Reshaping an antibody against a DUF1059 protein

The surface this antibody covered was a largely helical, charge-rich face, edged by loops, of a DUF1059 domain-containing protein from unclassified Acidobacteriota. All the structures and binding effects here were model predictions, and experiments might show something different.

The target sequence: MAKVLKCGEVFAGCDTVIYGKDEDEVLAKEEQHARDDHNMTMIPMDTIKEMANHIQDGAQPRRRWFGFR

The starting antibody Fv: VH: QVQLVQSGAEVKKPGSSVKVSCKASGGTSNYWKMSWVRQAPGQGLEWMGWINRVRGKTNYAQKFQGRVIITADESSNTAYMELNSLKSEDTAVYYCAKSFLIYGPIGGEDYLIPFSIWGQGTMVTVSS VL: DIVLTQTPLSLPVSLGDQASISCRSSQSLVDDDGDTELHWYLQKPGQSPKLLIYKGSNRASGVPDRFSGSGSGTDFTLKISRVEAEDLGVYFCSQSLEKPPYTFGAGTKLELK

Antibody residues carry HC or LC for heavy or light chain, and numbering runs sequentially along each chain. Each step was made on the current lead, initially the starting design, and compared with it.

We begin with HC K33L/R55M. HC K33 had a salt bridge to target D24, while HC R55 paired with target E23 and hydrogen-bonded to N53. The predicted interface was worse than the current lead's. Both replacements packed against the target but formed no salt bridges, suggesting that this acidic patch wanted positive partners.

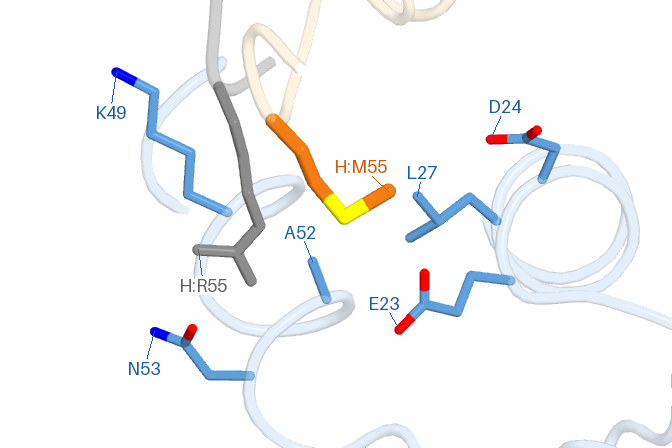
HC R55M near target E23, A52 and N53, with the old side chain gray, the new one orange and target residues blue. Dashes in these pictures mark polar contacts in a single prediction; the text follows the consensus of the predictions, so the two can differ.

Next came HC T28Y/V54T/Y111I. HC T28 had hydrogen-bonded to target R35, HC V54 rested on K49, and HC Y111 grazed K21 and E25. The prediction called binding sharply down. No reliable pose emerged, so the contacts offered no explanation.

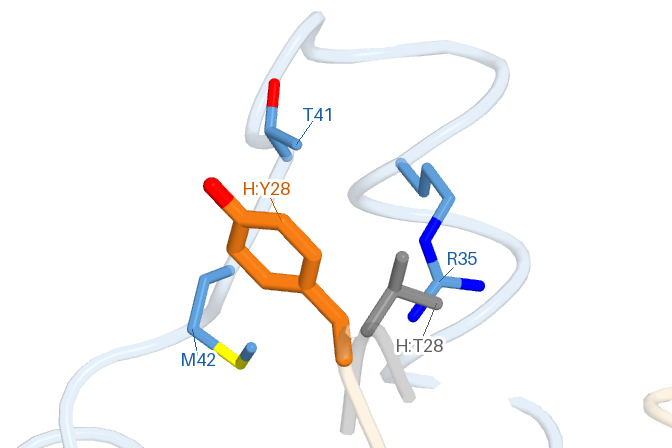
HC T28Y laid onto the earlier pose, near target R35, T41 and M42.

HC T28N/D110W revisited the contact with target R35 and changed a residue whose backbone bonded to target K29. Predicted affinity was gained, making this the current lead. HC N28 packed on target R35 and hydrogen-bonded through both backbone and side chain, while HC W110 lay against target K29. Either closer fit might have helped.

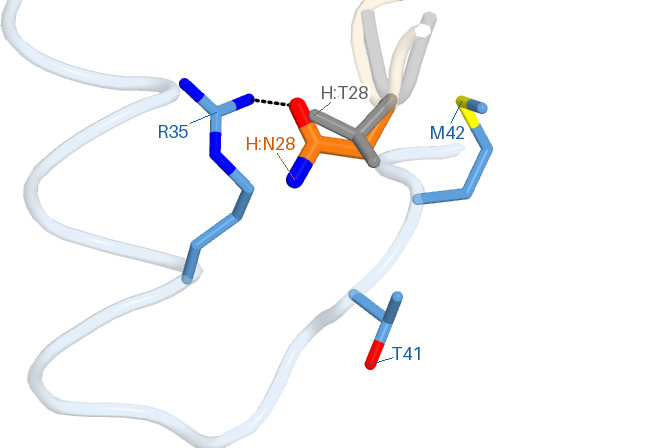
HC T28N beside target R35, T41 and M42.

In HC Y31R/R53V/L112P, HC Y31 had touched target D24, L27 and I48, HC R53 leaned on M45, and HC L112 packed on D24 and E25, with a backbone bond to E25. The computed verdict was strongly destabilizing. The complex could not be placed with confidence. Proline cannot donate a backbone hydrogen bond, but any of these mutations could have been responsible.

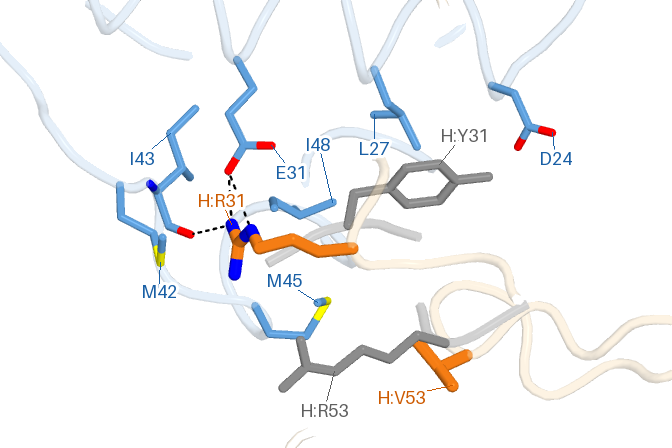
HC Y31R/R53V with target D24, L27, M45 and I48.

HC G56D changed a glycine with no lasting target contact. In the modelled complex, it bound about as favorably as the current lead. The aspartate found no partner either, and was not kept.

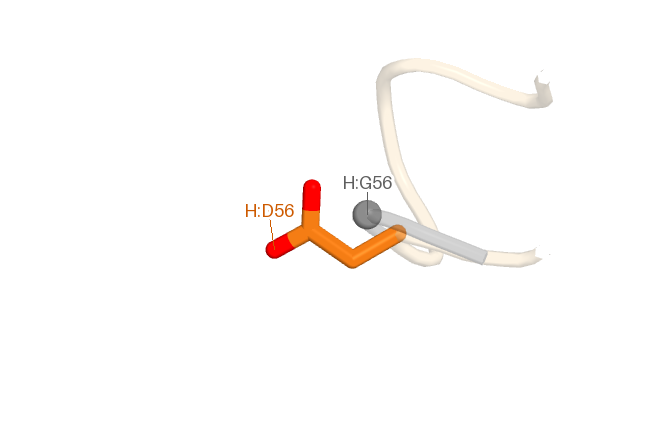
HC G56D, with no target residue close enough to draw.

HC N52S shortened a side chain that only brushed target E23 and D24. The modelled interface came out worse. The serine hydrogen-bonded to target D24, but LC D31 and LC D33 lost their bridges to target K21. A local gain may have been paid for elsewhere.

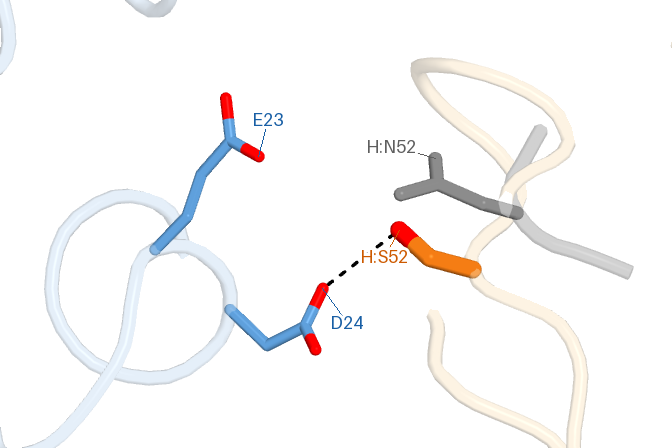
HC N52S beside target E23 and D24.

HC W32K replaced a tryptophan that had no steady hold on the target. Here the call was for binding to go up, and this became the current lead. The lysine packed on target L27, E31 and I48 and formed a salt bridge with E31. A hydrocarbon stem with a charged tip apparently suited this mixed patch, outweighing hydrogen bonds lost nearby.

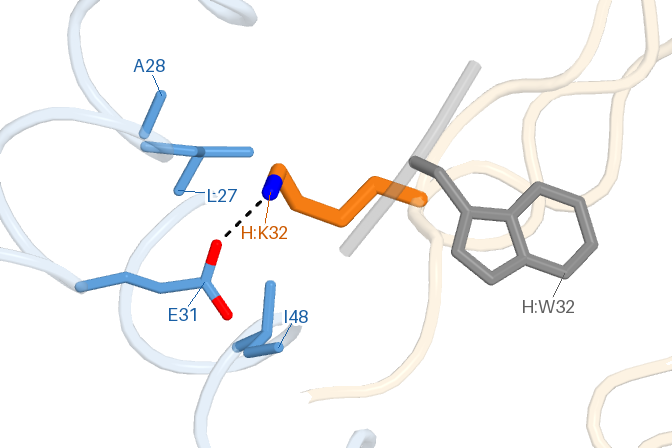
HC W32K among target L27, A28, E31 and I48.

Then came HC G56D/F100A/Y111H. Only HC Y111 had touched the target, lightly, at E25. Predicted affinity rose, and all these mutations were carried forward. HC D56 now bridged to target K49, while HC A100 stayed out of contact and HC H111 still grazed E25. The bridge was a plausible cause, but HC G56D alone had been neutral on an earlier lead, so the credit remained uncertain.

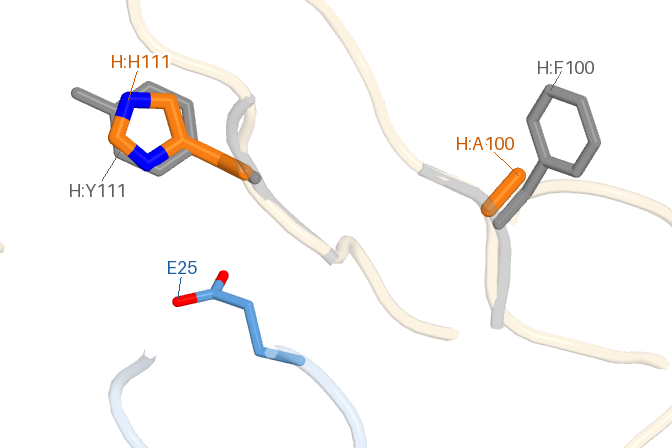
HC Y111H/F100A with target E25.

HC I106E/W110Y altered a noncontacting isoleucine and the tryptophan, which by now packed on and hydrogen-bonded to target Q32, with a backbone bond to K29. The computed verdict was neutral. HC E106 found no partner and HC Y110 kept only the backbone bond, so the Q32 contacts seemed dispensable.

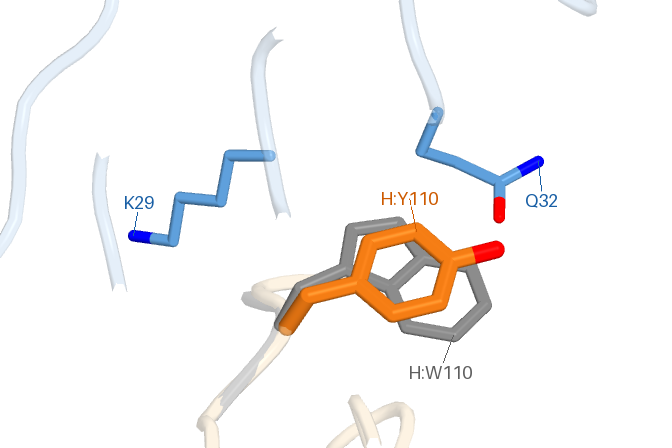
HC W110Y near target K29 and Q32.

With HC N30G/E109Y, the asparagine had packed on target M42 and bonded to the I43 backbone, while the glutamate skimmed K29 and Q60. The variant was modelled to bind as well as the current lead. HC G30 lost contact and HC Y109 reached target R63, perhaps an even trade.

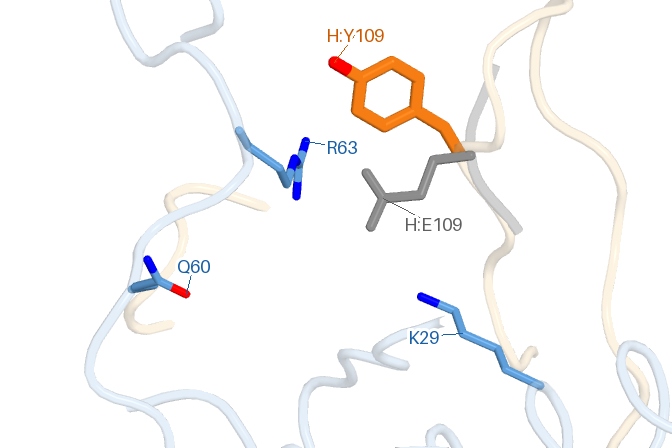
HC E109Y near target K29, Q60 and R63.

HC N30S/V54T changed that same asparagine and a valine lying on target L27 and K49. The predicted interface was about equal. The serine barely reached the target, while the threonine packed on L27 and I48, probably because it shares valine's branched shape.

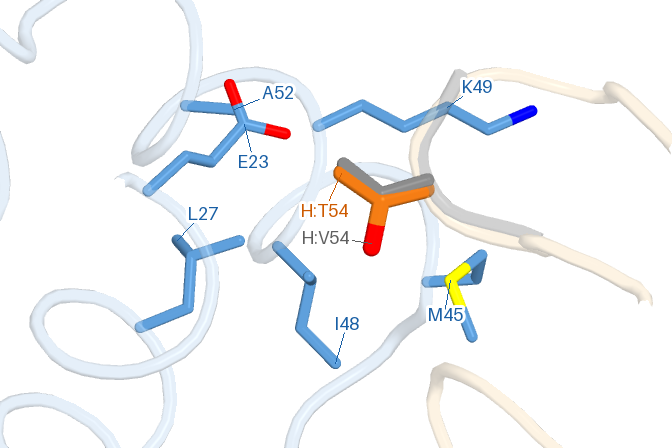
HC V54T near target L27, I48 and K49.

In HC R55F/L101Y, the arginine had bound target E23, N53 and the A52 backbone, and the leucine covered A28, K29 and Q32. Predicted binding went down. HC Y101 covered the same residues, but HC F55 merely packed on target E23 and A52, and the HC D56 bridge disappeared. As with methionine, losing the arginine's polar contacts was a likely cost, though never tested alone.

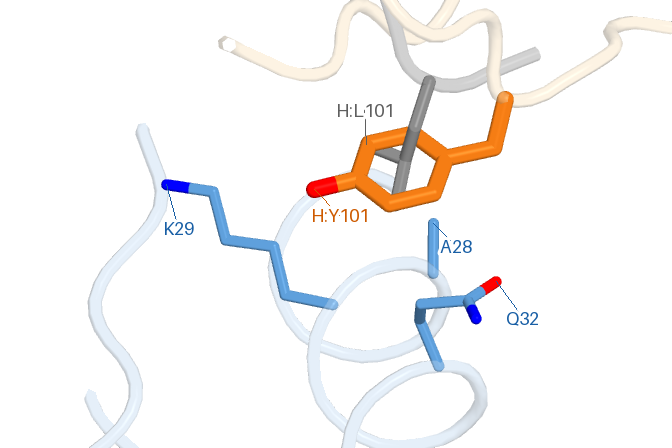
HC L101Y against target A28, K29 and Q32.

HC N30H returned to the asparagine beside target M42 and I43. Computed affinity was neither gained nor lost. Histidine packed on target M42 and M45 without the bond to I43, which again looked optional.

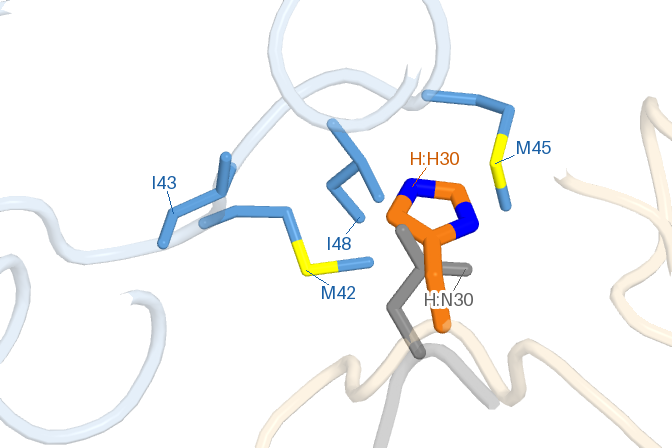
HC N30H near target M42, I43 and M45.

The next step combined HC L101M/L112R with LC D35Y. The leucines had lain along the target helix, at A28, K29 and Q32 and at D24 and E25 respectively, and LC D35 bridged to K21. The modelled effect was destabilizing. The pose shifted, HC M101 moved onto target D24, E25 and A28, and HC R112 bridged to D22 and D24. LC Y35 lost contact, and LC D31 let go of target K21. The new bridges apparently could not repay that disruption.

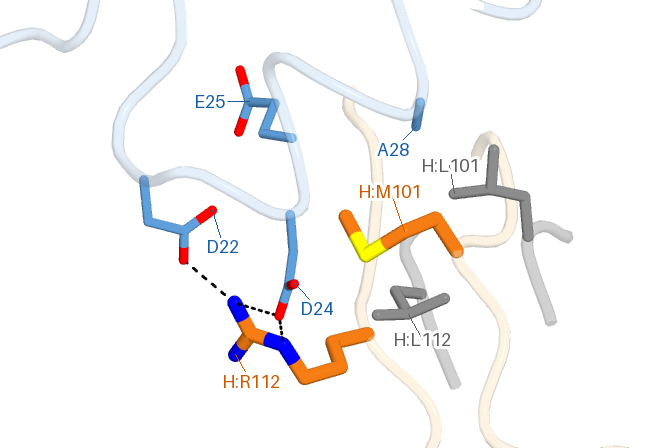
HC L101M/L112R with target D22, D24, E25 and A28, the old binder laid onto the new pose.

HC G108Q/H111R changed a glycine without steady contact and the histidine grazing target E25. In the model, it bound as favorably as the current lead. HC Q108 stayed free, while HC R111 bridged to target E25 but approached K29 and R63, so attraction and repulsion may have cancelled.

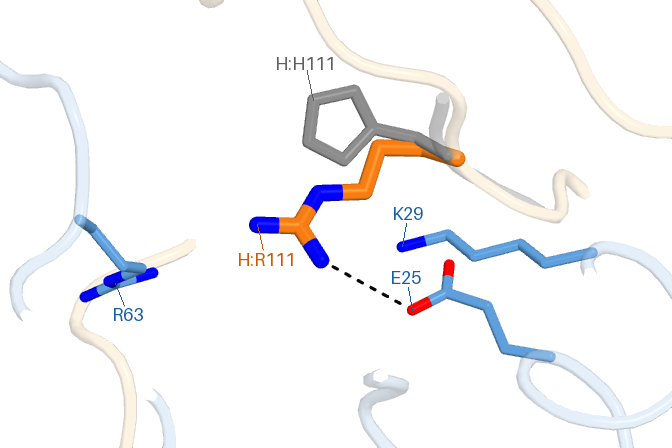
HC H111R among target E25, K29 and R63.

LC D32N removed a charge that scarcely touched target M1. The interface was predicted to be about as good. The asparagine made no steady contact, consistent with a peripheral position.

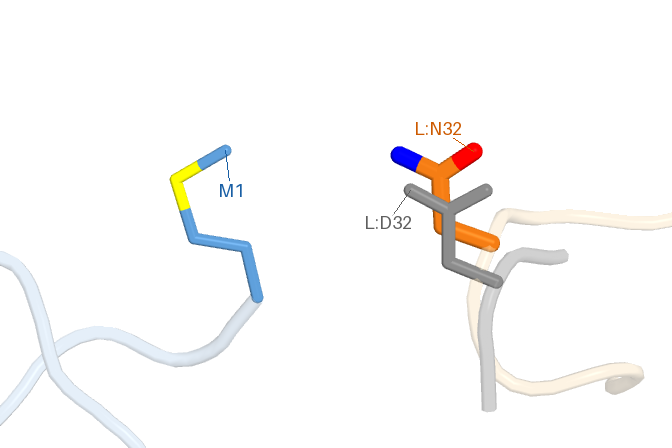
LC D32N near target M1.

HC W110T came with LC D33E/D35W. The tryptophan had engaged target K29 and Q32, and both aspartates bridged to K21. The predicted call was flat. HC T110 kept the backbone bond, LC E33 brushed target M1, A2 and Q60, and LC W35 packed on R69. LC D31 also released target K21, but LC E37 took up that lysine, possibly compensating.

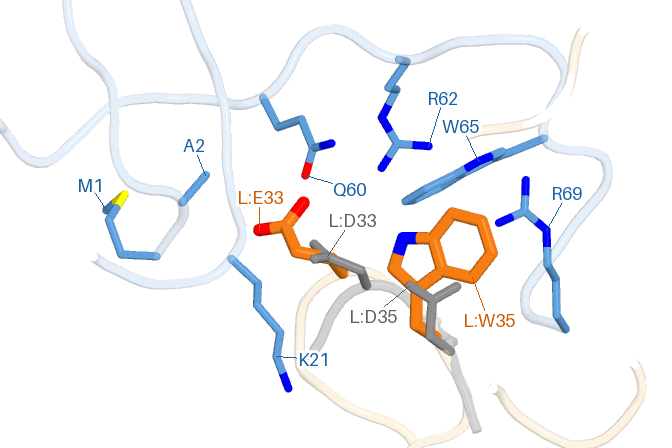
LC D33E/D35W with target M1, K21, Q60 and R69.

HC W110Y was also tried with LC E98K/P100T. Only the tryptophan had held the target, at K29 and Q32. Expected affinity was essentially unchanged. The tyrosine just skimmed target E25 and K29 and the LC replacements made no steady contact, again suggesting that tryptophan was not essential.

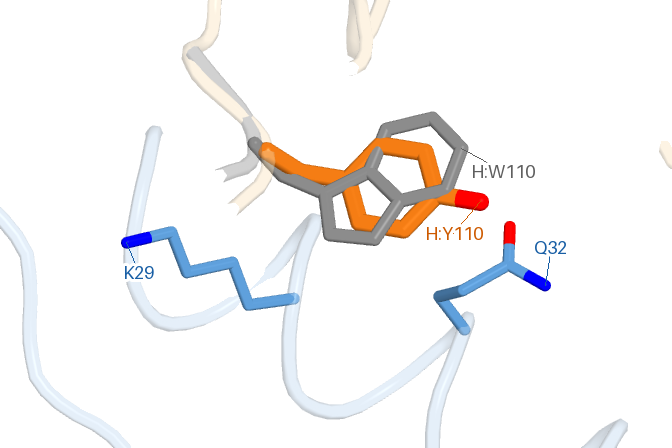
HC W110Y with target K29 and Q32.

The best design overall carried HC T28N/W32K/G56D/F100A/D110W/Y111H. It was predicted to bind far better than the start, with a confidently modelled interface.

Its sequence: VH: QVQLVQSGAEVKKPGSSVKVSCKASGGNSNYKKMSWVRQAPGQGLEWMGWINRVRDKTNYAQKFQGRVIITADESSNTAYMELNSLKSEDTAVYYCAKSALIYGPIGGEWHLIPFSIWGQGTMVTVSS VL: DIVLTQTPLSLPVSLGDQASISCRSSQSLVDDDGDTELHWYLQKPGQSPKLLIYKGSNRASGVPDRFSGSGSGTDFTLKISRVEAEDLGVYFCSQSLEKPPYTFGAGTKLELK

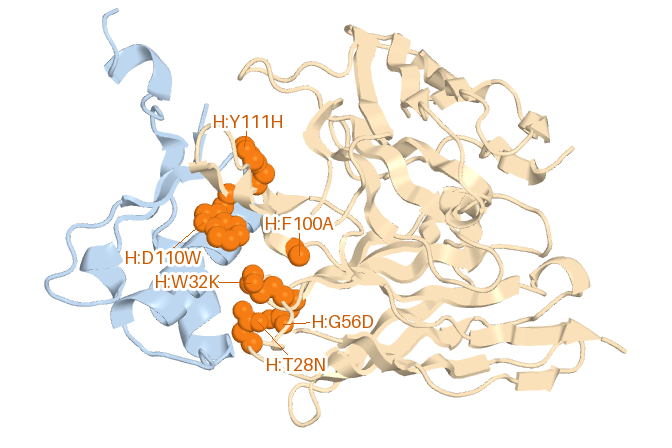
The final complex, target pale blue and binder pale orange, with side chains that differ from the start as orange spheres.

So what did this target want? The predictions favored charges matched to its helical face. The clearest case was lysine at HC 32, spanning target L27 and I48 to reach E31. They also favored keeping HC K33 opposite target D24 and HC R55 opposite E23, with acidic LC residues around target K21. Asparagine at HC 28 against target R35 and aspartate at HC 56 against K49 belonged to improved designs, though neither earned sole credit. Leucines at HC 101 and 112 supplied packing along the helix, while HC 30 and 110 tolerated varied side chains.

The predictions argued against swapping the basic anchors for hydrophobic residues, shortening HC N52, or changing several central packing residues at once. A new hydrogen bond or salt bridge was no guarantee of better predicted binding when it disturbed other contacts or brought like charges together.